# Mutating a minibinder against an Acinetobacter DUF1877 protein

The target is a DUF1877 domain-containing protein from Acinetobacter.

Target sequence: MTRRQLMEASLFLIHPNDLETLILEAETAQSVLESSFIQQSLYLGDTWDAVNRALNPEGQAAQNALQYVIQAEHPLSERIDHPEAVHYNTVVRTDEIQQQLQKLSVDELKKRYQFEVVQTAPEELAQEIRLAELKLIYLQLQDFYRDAARQNLAVLSVFQTRIKPEKLI

Starting binder: SKAKKALKKLIETSKNPDIKEEAKEALKFNNLNDKELVIYIFRRIERKVDVKKLDDETKKLIRKIIEEVV

Predicted complex (target, then binder):
């Protein structure tokens, strides 16, 4: 089992000036999460991996900004180490991501995911639940990046591990 | 809300005590919109129970809720 299978993801909007402050000062992922600089959040939970695979299918050349939708392009700081990675997308990259997300419909994304879900969730109702979840998350993701681009904001991505499974919510 | 009404119907009609328990707990949430609430509870049900062993009435109701709310 890889570290990514045990992780949950969240995305946050941040003003680029505040991002510069975090780059210089943040020492932990938790301090970023507690920062008053965070303006808007999107919780992806553990569904981030399925969404990321649908956005970036194997065998396609990685030639566009979609590779940075879930895990952002740049590490925030050398001081913040795995497994709780914090990365950011610049305002410019965020706008590029928004443009690419608008070209990829939820129906196309569902088609890509449907092949995987049939193999991993053999019961038809379980497949329907997971496809409904993907649709909801992707629509929220499209809105998140659209809002970011309209406001000229940067994006933070934060991954958190589940070290104590009995406290999972 | 539309989601909470649907969950109450699920509690009334399902014969599965785990589903009843999860739906009752979900009714306590106030910070999720209808779509988020329905997806949240059905993913928890999927993790807790073997969905293929649910009775047909419960499966049909869950599908109907997904179609109507999500």
């Amino acid at each position: 089992m890889t570290r990514r299978q045990l992780m949950e993801a969240s995305l946050f909007l941040i003003h680029p000036n505040d991002l510069e402050t975090l780059i210089l000062e943040a020492e932990t992922a938790q301090s970023v999460l507690e920062s008053s600089f965070i303006q808007q959040s999107l919780y992806l939970g553990d569904t981030w991996d399925a969404v990321n695979r649908a956005l970036n299918p194997e065998g396609q050349a990685a030639q566009n900004a979609l590779q940075y939708v879930i895990q952002a392009e740049h590490p925030l700081s050398e001081r913040i180490d795995h497994p709780e990675a914090v990365h950011y997308n610049t305002v410019v990259r965020t706008d590029e991501i928004q443009q690419q997300l608008q070209k990829l419909s939820v129906d196309e994304l569902k088609k890509r995911y449907q092949f995987e879900v049939v193999q991993t969730a053999p019961e038809e109702l379980a497949q329907e639940i997971r496809l409904a979840e993907l649709k909801l998350i992707y629509l929220q993701l499209q809105d998140f990046y659209r809002d970011a681009a309209r406001q000229n904001l940067a994006v933070l991505s934060v991954f958190q591990t589940r070290i104590k499974p009995e406290k999972l919510i | 809300s539309k989601a909470k009404k649907a969950l109450k119907k699920l509690i009334e009609t399902s014969k599965n005590p785990d589903i009843k328990e999860e739906a009752k707990e979900a009714l306590k949430f106030n910070n999720l919109n209808d779509k988020e609430l329905v997806i949240y509870i059905f993913r928890r049900i999927e993790r807790k129970v073997d969905v293929k062993k649910l009775d047909d009435e419960t499966k049909k109701l869950i599908r109907k809720i997904i179609e109507e709310v999500v």

Every structure and binding outcome here comes from computer prediction, and none has been measured.

## Helices 3 and 4 around the target's L125 and I129

What does R63→E do in the binder's helix 4?

Prediction: The design ranks far lower than the start. R63 lies against the target's L125 and E128 and forms salt bridges with E124 and E128. Glutamate still touches L125 but loses the bridges and puts negative charge beside E128, so repulsion probably adds to the cost.

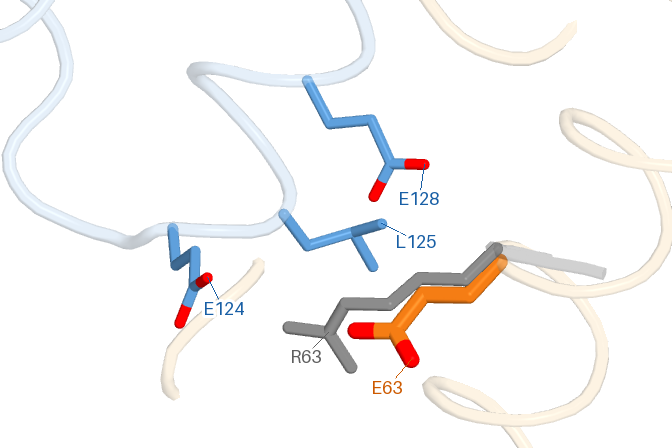
R63→E beside the target's E124, L125 and E128, with the old side chain gray, the new one orange and target residues blue. Only one of the repeated predictions is pictured each time, with dashes for its possible hydrogen bonds; some don't hold up in repeat predictions, and the text doesn't count them.

How does the neighboring mutation I62→K fare?

Prediction: It ranks far below the starting binder. I62 makes a hydrophobic contact with the target's L125, and the lysine design has no reliable pose. A charged group may be hard to accommodate against that leucine.

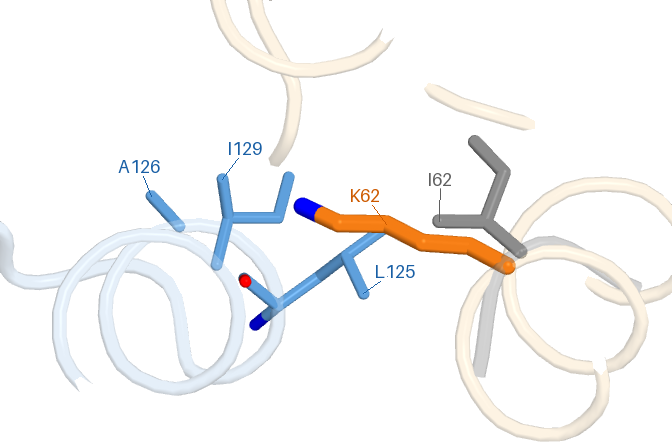
I62→K laid onto the earlier pose, near the target's L125, A126 and I129.

What follows from F42→H in helix 3?

Prediction: The ranking falls far lower. F42 rests on the target's I129, whereas the histidine design cannot be placed with confidence. The smaller, more polar ring is probably a poor partner for isoleucine.

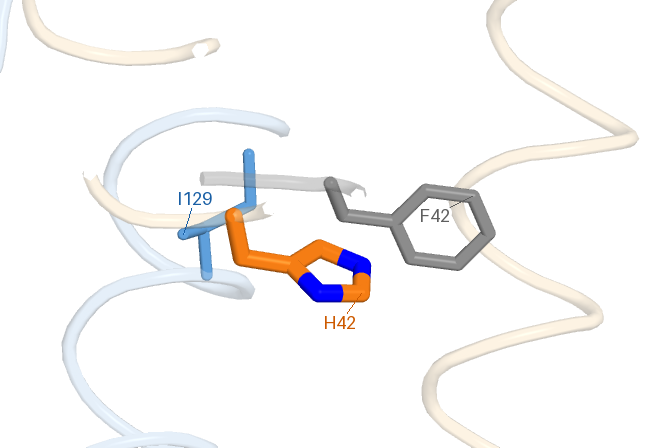
F42→H next to the target's I129.

Back in helix 4, what about I62→M?

Prediction: This design ranks about level with the start, which remains the best design so far. Methionine meets the target's L125 as isoleucine does. Together with the lysine result, this suggests that hydrophobic character matters more here than exact shape.

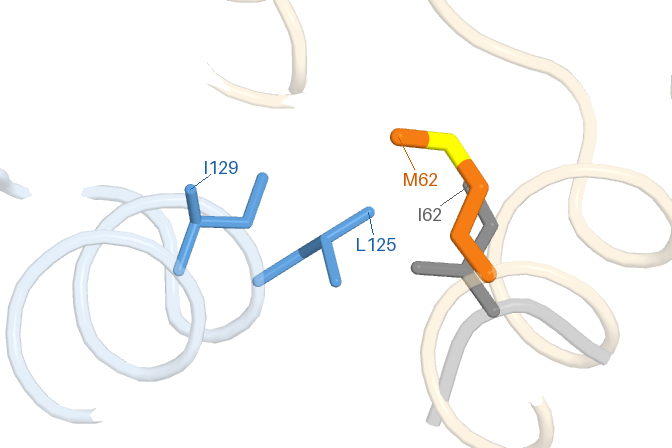
I62→M with the target's L125 and I129.

What is the effect of K59→F, a turn earlier in helix 4?

Prediction: The mutant ranks far lower. K59 touches the target's L125 and forms a salt bridge with E123, and phenylalanine keeps only the L125 contact. The missing bridge need not be the cause, since a bulky ring may simply fit badly here.

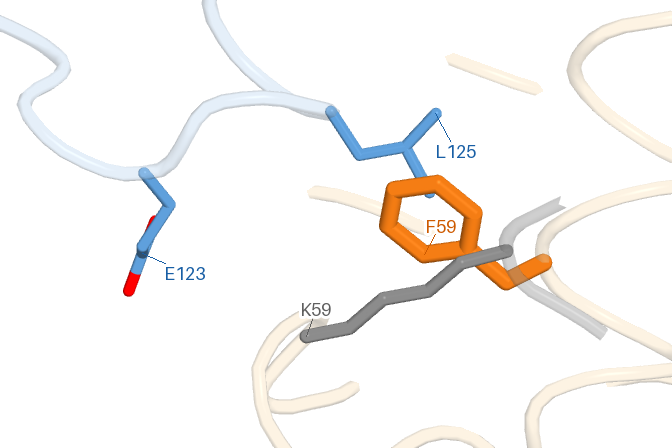
K59→F near the target's E123 and L125.

## Along the target helix from E124 to E133

How does the binder respond to E46→I in helix 3?

Prediction: Its rank is essentially unchanged. E46 contacts the target's A126 and R130 and pairs with the charge of R130. Isoleucine gives up that salt bridge, keeps touching both residues and adds I129, so hydrophobic packing may make up the difference.

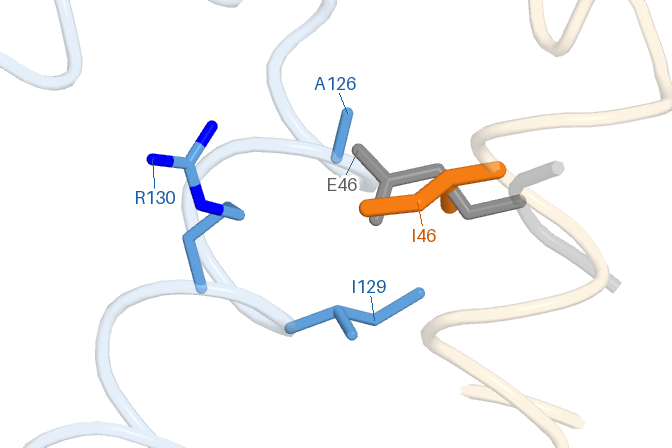
E46→I against the target's A126, I129 and R130.

What happens with I66→W in helix 4?

Prediction: It ranks neither clearly higher nor lower. I66 touches the target's I129, while tryptophan spreads across L125, E128, I129 and A132 and hydrogen-bonds to E128. The pose shifts, and the binder's R47 gains a hydrogen bond to the target's T47 and a salt bridge with E133. However, the binder's V51 and K59 leave L125, and K59 loses its bridge to E123. The gains and losses appear to cancel.

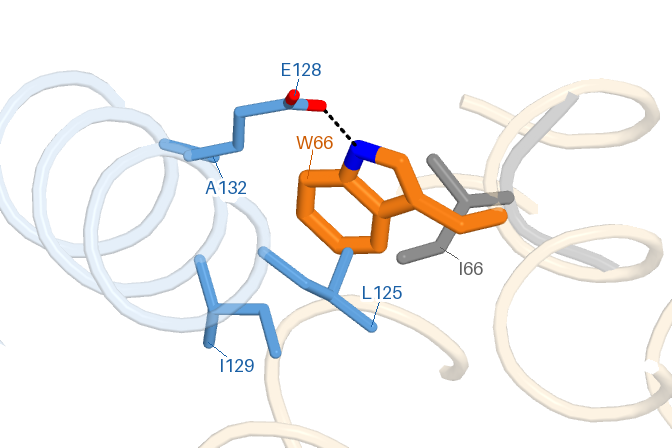
I66→W among the target's L125, E128, I129 and A132, with the old binder laid onto the new pose.

Where does F42→Y place the design?

Prediction: It ranks far lower than the best design so far. Tyrosine keeps the contact with the target's I129 and adds A132, but the pose moves. Among other changes, the binder's E36 loses its hydrogen bond to the target's Q140, and the binder's R43 leaves I129. Both tyrosine and histidine bring polar atoms into the side chain, which this site seems to disfavor.

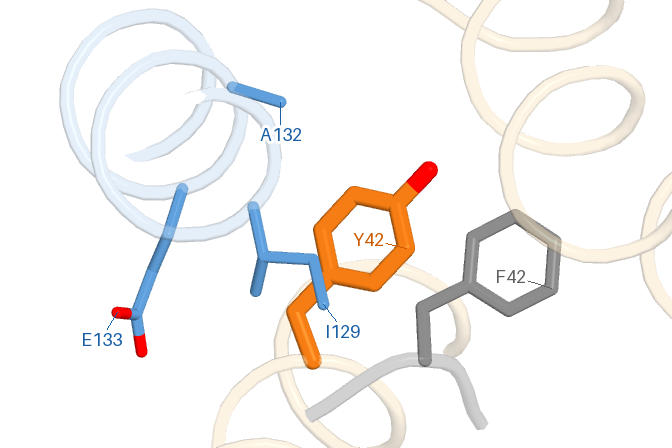
F42→Y beside the target's I129, A132 and E133.

And R63→F in helix 4?

Prediction: The ranking holds roughly steady. Arginine's salt bridges disappear, but the ring lies across the target's E124, L125 and E128, and the binder's I66 now reaches E128 too. Broad packing can apparently stand in for charge pairing.

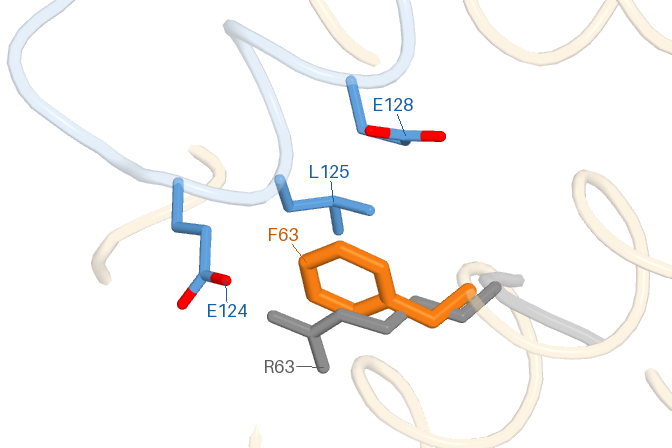
R63→F over the target's E124, L125 and E128.

What comes of R43→V in helix 3?

Prediction: The design ranks about the same as the start. R43 touches the target's I129 and forms a salt bridge with E133, but also sits near the positive R130. Valine only touches E133. Losing an attraction and a repulsion together may leave little net change.

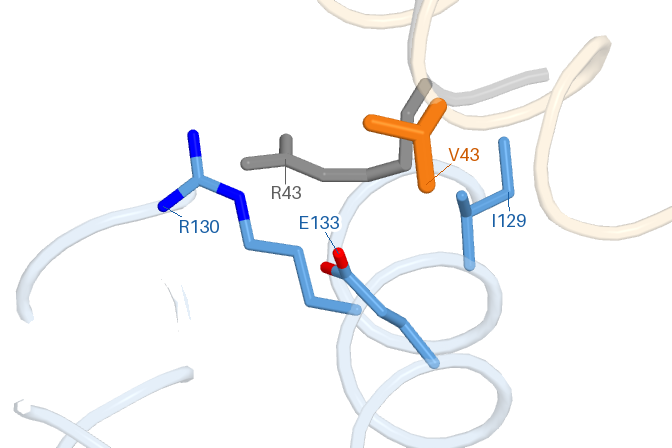
R43→V with the target's I129, R130 and E133.

## Helix 4 and the binder's C-terminus

What does V70→N do at the end of the chain?

Prediction: It ranks lower. V70 grazes the target's A132 and K135, and asparagine brushes only K135. The pose shifts, giving the binder's N31 a hydrogen bond to the backbone of the target's I169 but breaking the one from the binder's E36 to Q140. Contacts as light as those at position 70 do not clearly explain the drop.

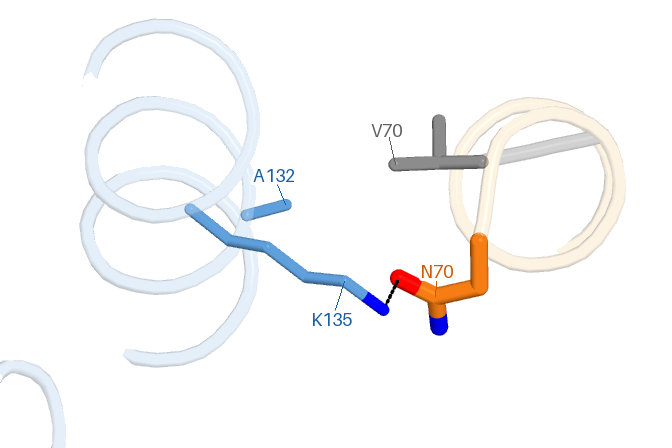
V70→N near the target's A132 and K135.

How does R63→A compare with the best design so far?

Prediction: Alanine ranks lower, so the starting sequence is still the one carried forward. It makes no salt bridges and scarcely reaches the target's L125 and E128, although the binder's I66 picks up E128. Position 63 seems to need either positive charge or a broad packing surface, and alanine offers neither.

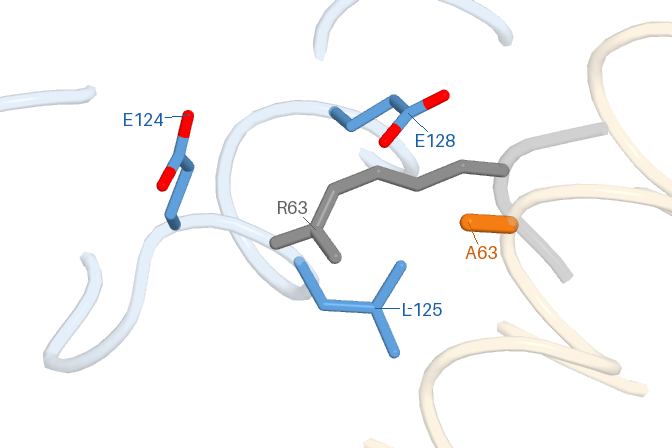
R63→A facing the target's E124, L125 and E128.

What is the outcome of K59→D in helix 4?

Prediction: This design ranks higher and becomes the best design so far, so D59 is carried forward. Aspartate loses lysine's salt bridge to the target's E123 and hardly meets L125. The pose shifts: the binder's V38 gains the target's L136, its F42 gains A132, and its I39 trades A132 and E133 for I137. The hydrogen bond to Q140 is lost.

A short side chain may let the binder settle differently where phenylalanine does not. Some of the same changes accompany F42→Y and V70→N, however, so the contacts alone do not account for the gain.

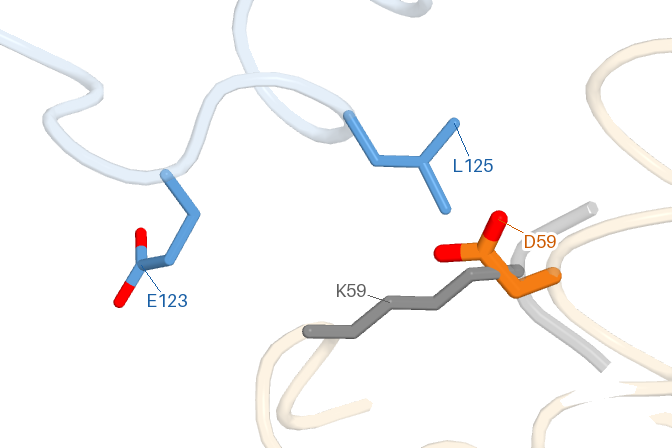
K59→D beside the target's E123 and L125.

## The loop between helices 3 and 4, and its flanks

With D59 in place, what does the loop mutation L54→Y do?

Prediction: It ranks far lower than the K59→D design. L54 makes only glancing contact with the target's L125, yet tyrosine leaves the binder without a dependable pose. The leucine may help shape the loop in a way that a large ring disrupts.

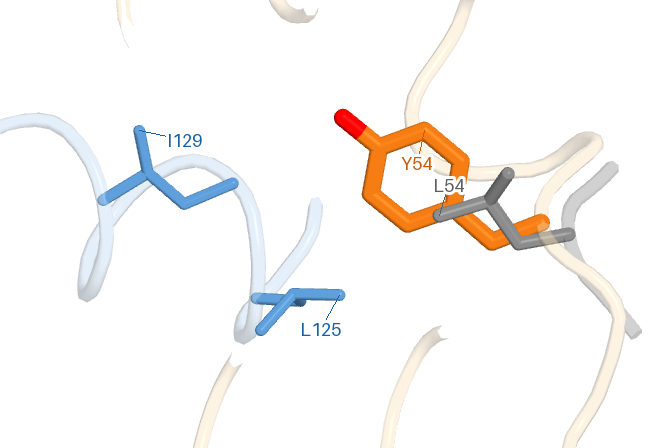
L54→Y laid onto the earlier pose, near the target's L125 and I129.

How does E46→Q in helix 3 turn out?

Prediction: The mutation ranks higher, and Q46 joins D59 in the best design so far. In the shifted pose, the binder's E46 forms a salt bridge with the target's R130 but also lies near the negative E133. Glutamine keeps the packing on I129 and R130, gives up the bridge and hydrogen-bonds to E133. Replacing a repulsion with a hydrogen bond probably helps. The binder's D50 also no longer sits close to the like-charged E123 of the target.

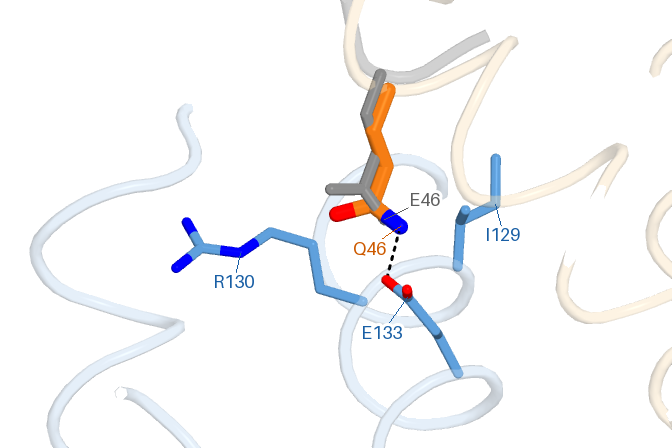
E46→Q among the target's I129, R130 and E133.

What about L54→H on this background?

Prediction: Histidine ranks lower and is not kept. It presses on the target's L125 more than leucine does, and the binder's R63 regains its salt bridge with E128. In exchange, the binder's V51 and K52 come away from the target's E123, and V51 also leaves A126. As with tyrosine, a ring here may unsettle the loop.

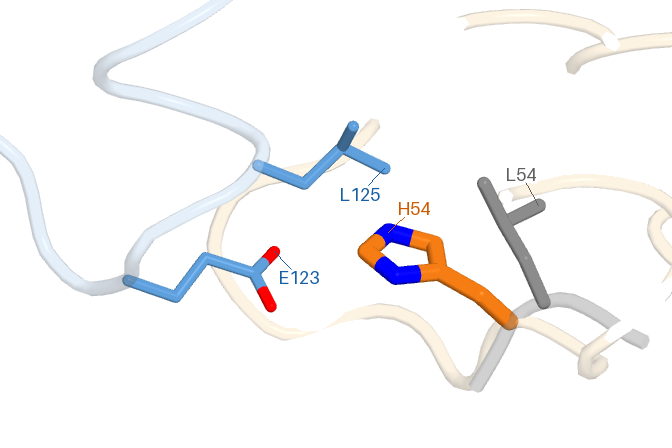
L54→H with the target's E123 and L125.

How does R63→E fare alongside D59 and Q46?

Prediction: It ranks far below the best design so far. In this pose R63 forms a salt bridge with the target's E124 and touches L125, while the glutamate design has no trustworthy pose. Negative charge facing this acidic patch is again the likely problem.

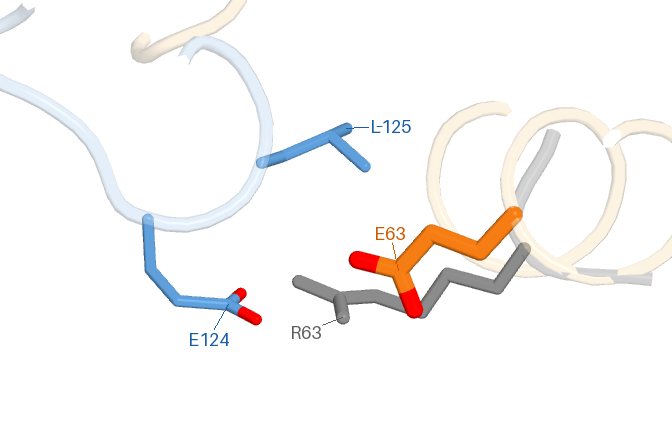
R63→E laid onto the earlier pose, beside the target's E124 and L125.

## The whole interface

The best design overall carries E46→Q and K59→D. It ranks far higher than the start, and its interface is predicted with confidence.

Final sequence: SKAKKALKKLIETSKNPDIKEEAKEALKFNNLNDKELVIYIFRRIQRKVDVKKLDDETDKLIRKIIEEVV

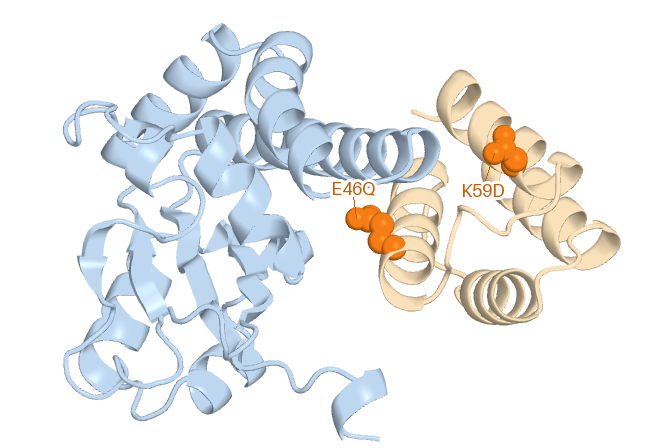
The final complex, with the target pale blue, the binder pale orange and the side chains that differ from the start as orange spheres.

The predictions favor a binder that covers the target's hydrophobic L125, I129, A132, L136 and I137 while suiting the charges around them. The binder's F42 and I62 meet I129, and its K35, V38, I39 and V70 gather around L136. Position 42 prefers phenylalanine to more polar rings, and position 62 accepts isoleucine or methionine. Position 66 tolerates tryptophan, while position 70 prefers valine to asparagine.

Among the polar sites, binder position 63 favors arginine beside the target's E124 and E128, with phenylalanine comparable in the starting design. Position 46 favors neutral glutamine between the target's R130 and E133, and position 59 does best with the short aspartate. The binder's R43 and R47 pair with the target's E133 and D46, though valine can replace R43 in the starting design.

The changes to avoid, by these predictions, are glutamate or alanine at binder position 63, lysine at 62, histidine or tyrosine at 42 and 54, phenylalanine at 59 and asparagine at 70.